The target was a DUF3906 family protein from Bacillota.

Target sequence: MRRIQFACLEQTIHFTMKEDIPHDEAQHYLRLEVEEYKNRMQAKRVKHRVLEEIEQPDGTILLKIKKQYNAYPCGTYLED

Starting nanobody, numbered sequentially along the chain: QVQLVESGGGLVQAGGSLRLSCAASGSSLRFKSMGWYRQAPGKQRELVAAISFSGRTKYADSVKGRFTISRDNAKNTVYLQMNSLKPGDTAVYYCNLRSVFSYDDDEYWGQGTQVTVSS

All structures and changes in binding described here were computational predictions, not measurements.

## Step 1: Positions 31, 99 and 104

With F31A/S99Y/D104T, the nanobody was predicted to bind worse than the starting sequence. In CDR3, Y99 added contacts with the target's E33 and R40, and both Y99 and T104 kept their backbone hydrogen bonds to target K18. In CDR1, A31 still met target Y29, though with a much smaller side chain. Lost aromatic surface may have outweighed the gains, but the edits were not separated.

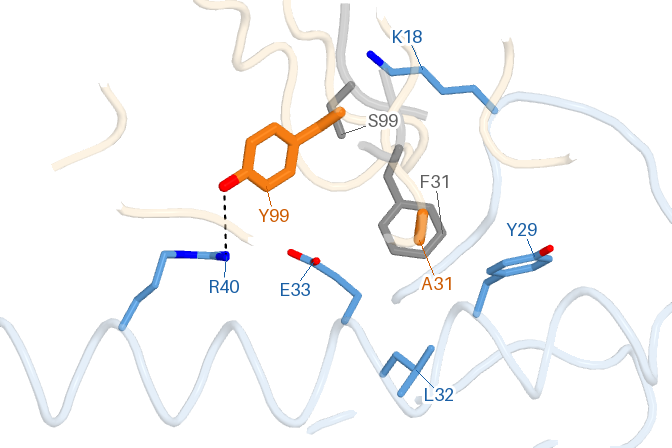
S99Y and F31A beside target K18, Y29, L32, E33 and R40, with old side chains in gray, new ones in orange and target residues in blue. Here and below, any dashes link polar atoms that lie close in one sampled model; some don't hold up in repeat predictions, and the text doesn't count them.

## Step 2: Position 102

S102Q left predicted affinity essentially unchanged, and the parent sequence was retained. Glutamine preserved this CDR3 position's backbone hydrogen bond with target T16 and also reached target K18. A bond between backbones needs no particular side chain, which may explain the tolerance.

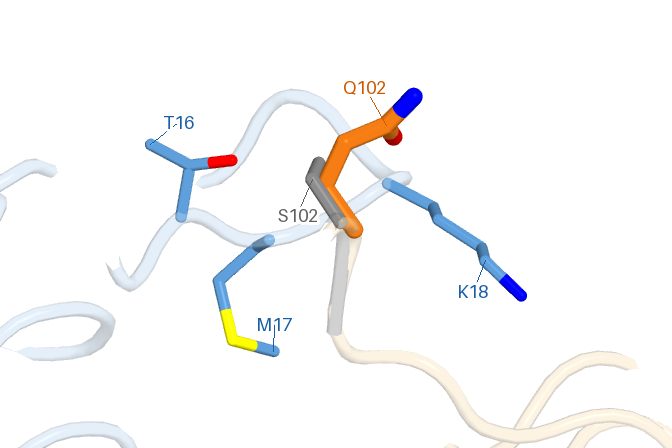
S102Q with target T16, M17 and K18.

## Step 3: Positions 30, 101 and 102

The modelled interface deteriorated sharply with R30Y/F101L/S102D, and the nanobody could not be placed reliably. In the parent sequence, R30 of CDR1 only grazed target L32, whereas F101 of CDR3 lay against target M17, Y29, L30 and E33. Leucine may have filled this largely hydrophobic site poorly, although the other edits could have contributed.

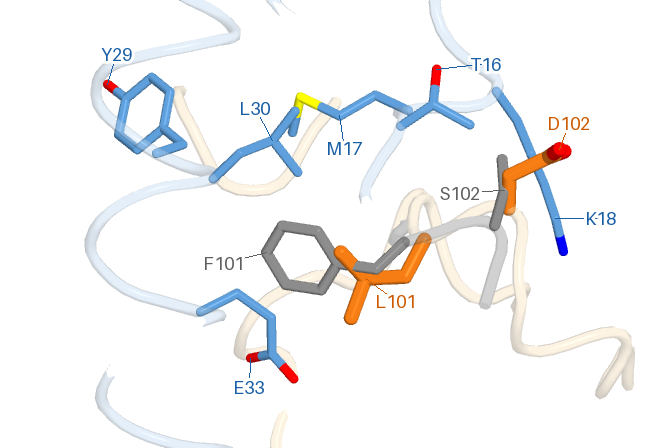
F101L and S102D with target T16, M17, K18, Y29, L30 and E33.

## Step 4: Position 103

Y103K was expected to reduce affinity greatly. The CDR3 tyrosine had rested against the target's I13, F15, E33 and Y37 while hydrogen-bonding to E33 and R40. Lysine formed a salt bridge with E33, but lost Y37 and brought a positive charge close to R40. The binder's D104 also approached the like-charged E33, and its F101 lost target Y29. The salt bridge apparently could not offset these changes.

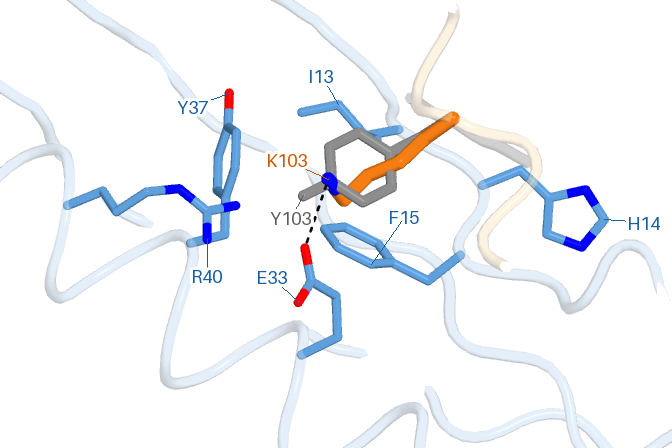
Y103K with target I13, H14, F15, E33, Y37 and R40.

## Step 5: Positions 52, 53 and 101

S52R/F53V/F101R came out far behind in the prediction, with no dependable binding arrangement. In CDR2, S52 had only brushed target E19, while F53 had contacted target M17, E19 and Y29. The edits removed two aromatic rings and put a charge in the mostly nonpolar site of F101, either of which could have been costly.

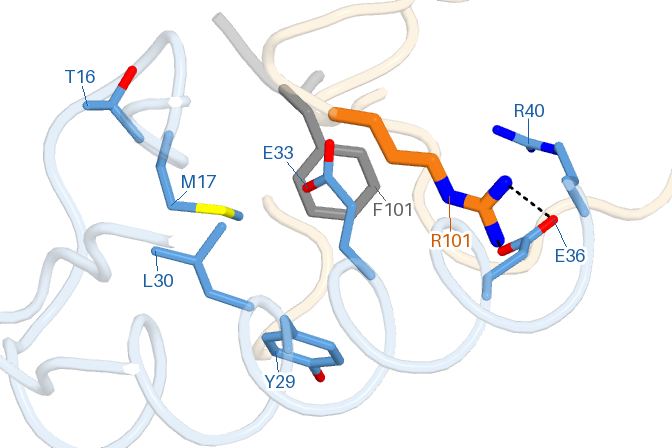
F101R with target T16, M17, Y29, L30, E33, E36 and R40.

## Step 6: Position 103

The Y103M variant was predicted to bind worse, though by less than the lysine variant. Methionine stayed against the target's F15 and E33 but lost I13, Y37 and the hydrogen bonds to E33 and R40. A flexible, uncharged chain thus seemed to replace only part of what tyrosine provided.

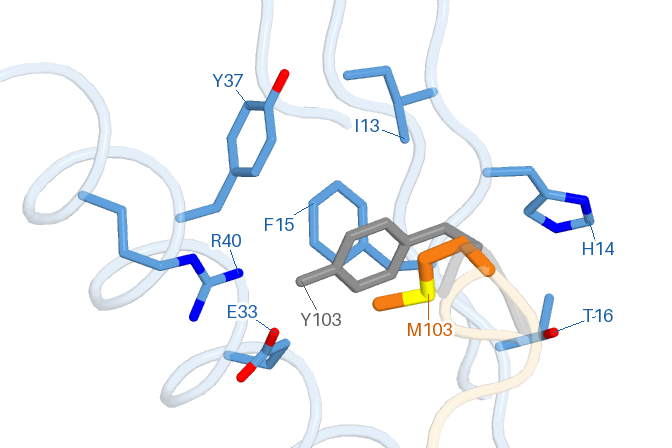
Y103M with target I13, H14, F15, T16, E33, Y37 and R40.

## Step 7: Positions 102, 103 and 104

A large reduction in affinity was expected for S102Y/Y103P/D104E, whose placement on the target was uncertain. These CDR3 residues had supplied backbone bonds to target T16 and K18 as well as the tyrosine contacts. Proline removed the aromatic ring and restricts the backbone, so it was a plausible, though unisolated, cause.

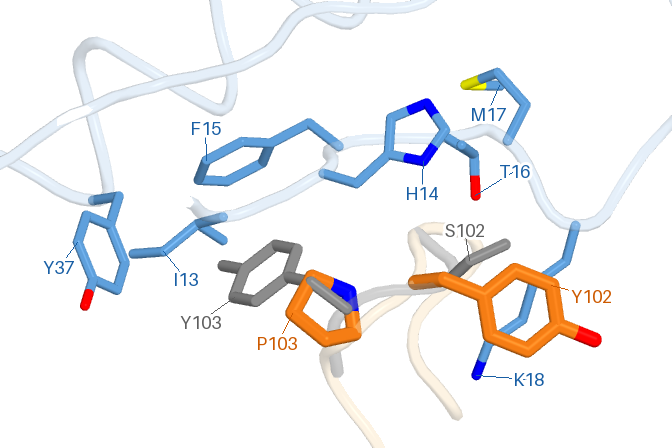
S102Y and Y103P with target I13, H14, F15, T16, M17, K18 and Y37.

## Step 8: Positions 100, 103 and 104

V100N/Y103H/D104V made the modelled interface deteriorate severely. In CDR3, N100 kept the backbone pairing with target K18 and added hydrogen bonds to target E19. However, the shorter H103 no longer engaged target Y37 or R40, and V104 lost the backbone bond to K18. The losses at 103 and 104 probably outweighed the new bonds.

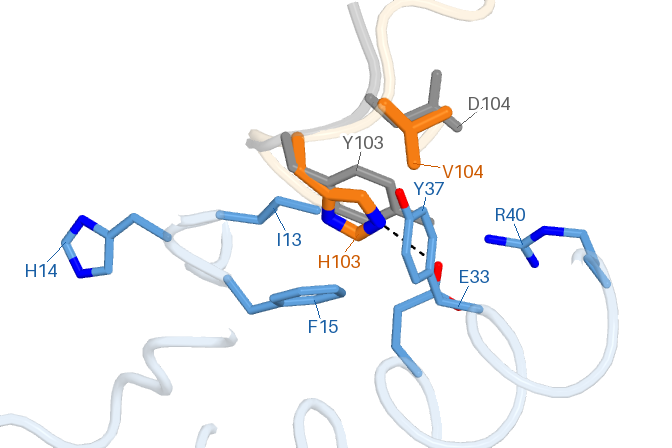
Y103H and D104V with target I13, H14, F15, E33, Y37 and R40.

## Step 9: Position 54

S54P was expected to enhance affinity, and the variant became the parent sequence. The CDR2 serine had made no stable contact, and proline only skimmed target E25 and Y29. Elsewhere, the binder's S52 gained a hydrogen bond to target E19 and its S102 bonded to the backbone of target M17 and K18, while F53 left M17 and E19. The benefit was therefore probably indirect, perhaps arising from a stiffer or reshaped loop.

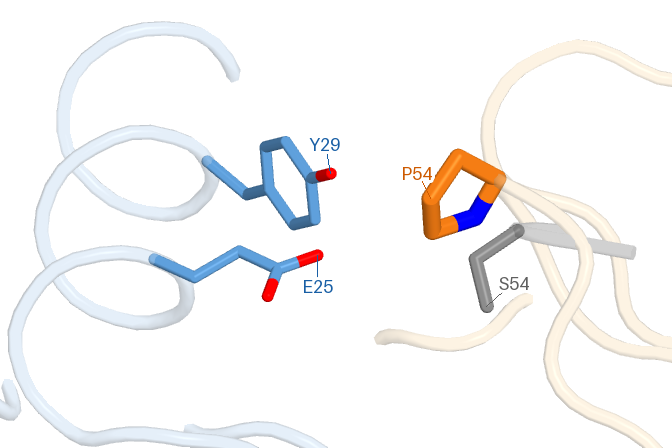
S54P with target E25 and Y29.

## Step 10: Positions 31, 99 and 102

Against the new parent sequence, F31L/S99N/S102D was predicted to bind much worse. L31 still contacted target Y29, and N99 kept its backbone bond to target K18. D102 exchanged the serine's bonds to the backbone of target M17 and K18 for one to T16. These modest contact changes did not explain so large a decline.

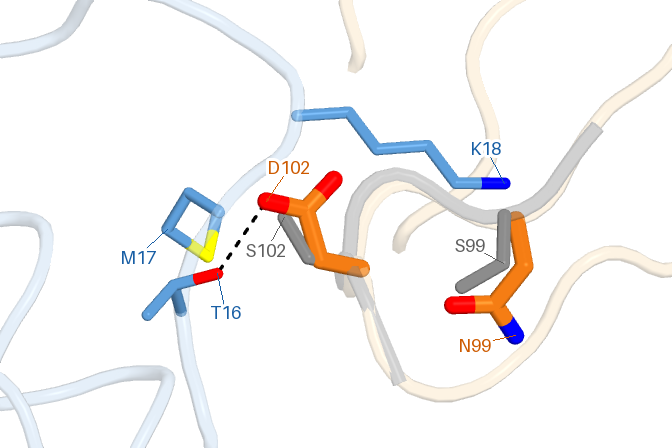
S102D and S99N with target T16, M17 and K18.

## Step 11: Position 101

F101M fell far behind in the prediction and yielded no trustworthy complex. This edit isolated the phenylalanine that had lain among target M17, Y29, L30 and E33. Since methionine is also hydrophobic, the site appeared to require the breadth and rigidity of the ring.

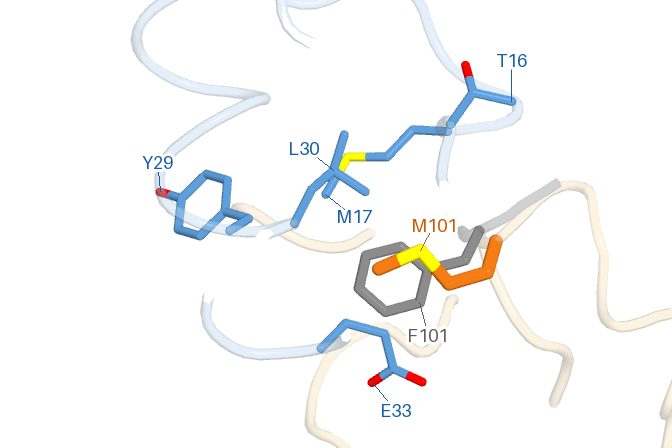
F101M with target T16, M17, Y29, L30 and E33.

## Step 12: Positions 56, 57 and 100

R56Y/T57R/V100N was expected to reduce affinity substantially. In CDR2, Y56 kept target I21 and added P22, but replaced the salt bridge to target E25 with a hydrogen bond; position 57 stayed out of contact. N100 bonded to target E19, which also gained a salt bridge with the binder's R98. Meanwhile, the bonds that S52 and S102 had acquired in step 9 disappeared. Their loss and that of the E25 salt bridge may both have mattered.

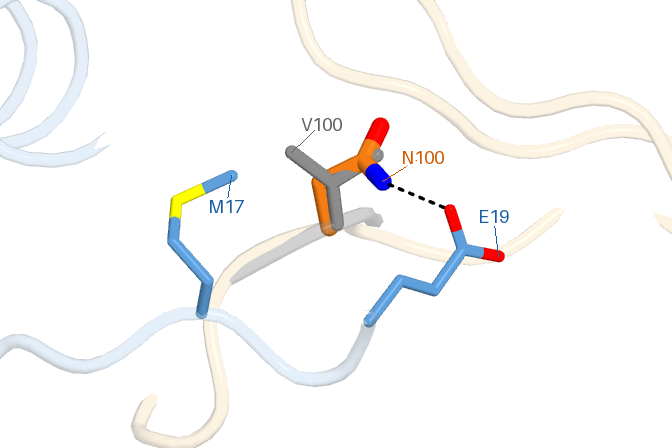
V100N with target M17 and E19.

## Step 13: Position 103

The Y103F variant was predicted to bind far worse, and its position on the target could not be established. The edit removed only the hydroxyl, suggesting that the hydrogen bonds to target E33 and R40 mattered. Yet methionine had also lacked them and suffered less in the earlier parent sequence, so these bonds alone did not account for the size of the effect.

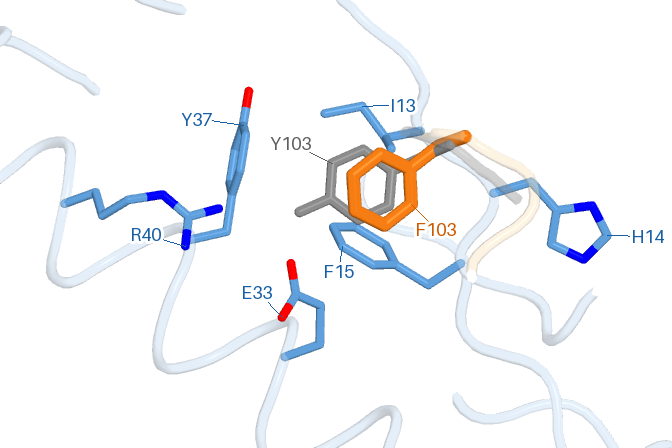
Y103F with target I13, H14, F15, E33, Y37 and R40.

## Step 14: Positions 34, 53 and 102

The modelled interface improved with M34V/F53I/S102V, and all three edits were carried forward. I53 kept target Y29 and added I21. V102 gave up the serine's bonds to the backbone of target M17 and K18, but retained the pairing with T16 and lay against K18. Position 34 in CDR1 remained out of contact, while the binder's F31 gained target L32. Closer nonpolar packing may have helped, although no edit could be credited individually.

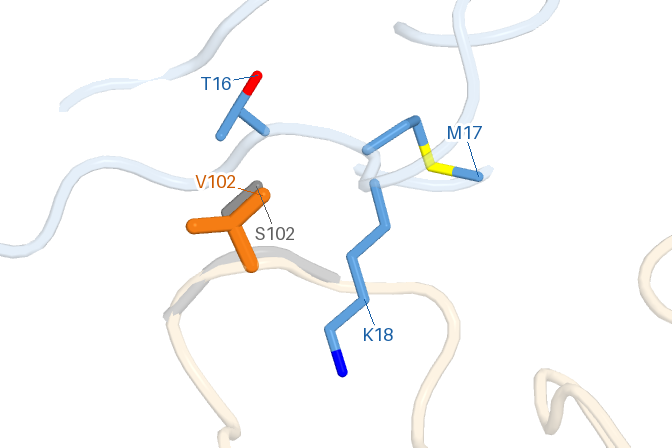
S102V with target T16, M17 and K18.

## Step 15: Positions 99, 101 and 103

S99W/F101I/Y103E was expected to reduce affinity drastically, and no reliable complex emerged. It replaced both CDR3 aromatics that single edits had shown to be sensitive. Glutamate could also have been repelled by target E33, and tryptophan might have crowded the backbone bond from position 99 to target K18.

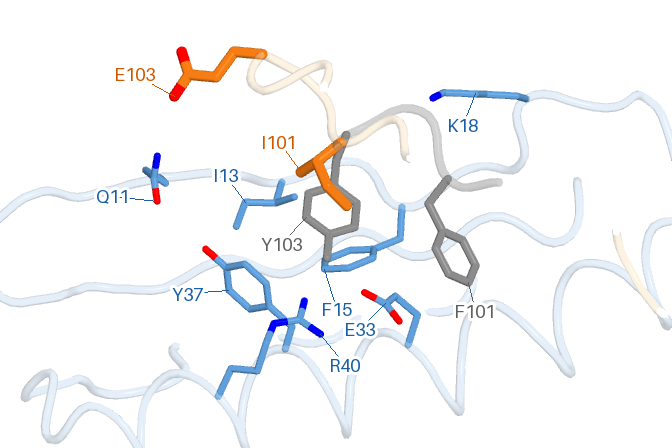
F101I and Y103E, laid onto the earlier design's pose, with target Q11, I13, F15, K18, E33, Y37 and R40.

## Step 16: Positions 53, 55 and 102

I53V/G55H/V102T came out ahead in the prediction and became the parent sequence. Threonine, branched like valine, preserved the contacts with target T16 and K18 and added a hydrogen bond to the T16 backbone. V53 kept target Y29 but lost I21, and H55 in CDR2 made no lasting contact. The binder's R56 regained its salt bridge with target E25, and R98 was no longer near the like-charged target K18. Any of these polar changes could have contributed.

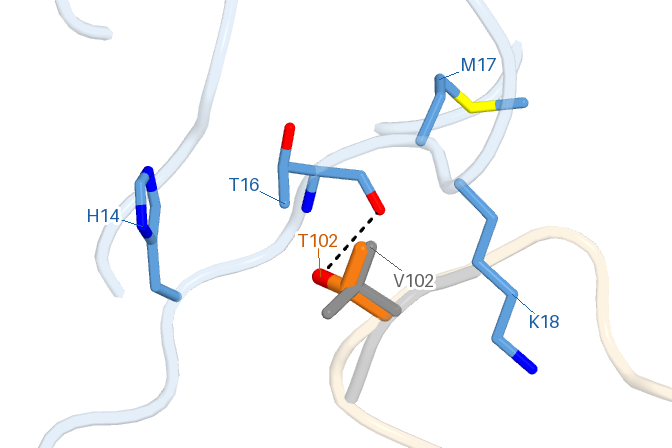
V102T with target H14, T16, M17 and K18.

## Step 17: Position 31

With F31A alone, the nanobody was predicted to bind worse, and the edit was discarded. Phenylalanine had covered the target's helical residues Y29 and L32, whereas alanine held neither. The lost hydrophobic contact probably explained the decline and may also have contributed in step 1.

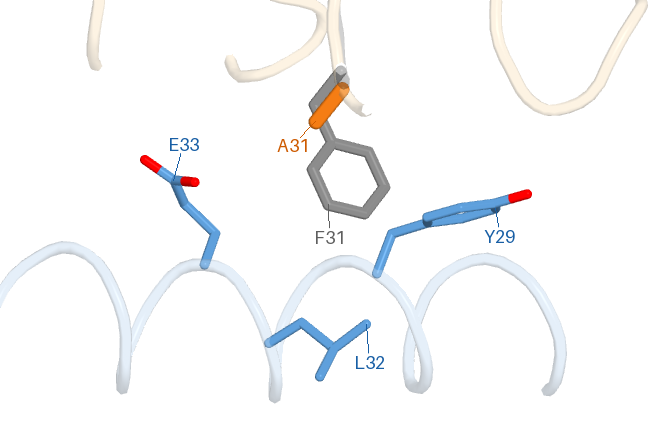
F31A with target Y29, L32 and E33.

## What the predictions favored

The best design came from step 16 and differed from the start by M34V/F53V/S54P/G55H/S102T. It was predicted to bind far better, with a confidently modelled interface.

Final sequence: QVQLVESGGGLVQAGGSLRLSCAASGSSLRFKSVGWYRQAPGKQRELVAAISVPHRTKYADSVKGRFTISRDNAKNTVYLQMNSLKPGDTAVYYCNLRSVFTYDDDEYWGQGTQVTVSS

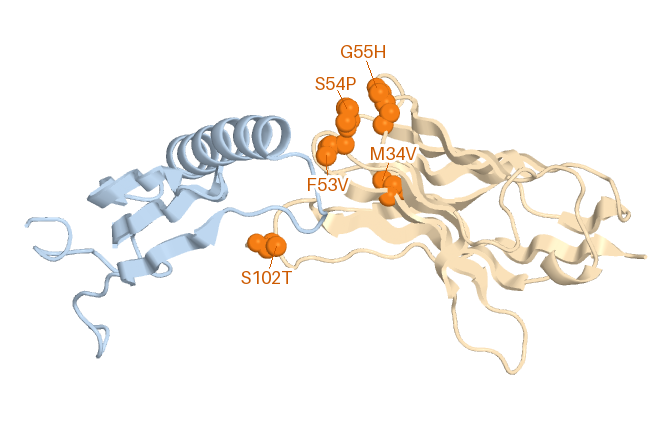
The final complex, with the target in pale blue, the binder in pale orange and side chains that differ from the start as orange spheres.

The predictions favored an interface carried by two CDR3 aromatics: phenylalanine at 101 against target M17, Y29, L30 and E33, and tyrosine at 103 against target I13, F15 and Y37, with hydrogen bonds to E33 and R40. Around them, binder positions 99, 100, 102 and 104 held target T16 and K18 through backbone bonds. Position 102 accepted several neutral side chains, with valine and threonine appearing in improved designs.

In CDR1, phenylalanine at 31 was preferred for covering target Y29 and L32. In CDR2, the favored combination was S52 bonded to target E19, an aliphatic residue at 53 against target Y29, proline at 54 and R56 paired with target E25.

The predictions argued against replacing F101 or Y103, even conservatively, and against shrinking F31. Asparagine at 100 and aspartate at 102 appeared only in much poorer variants, though always alongside other edits.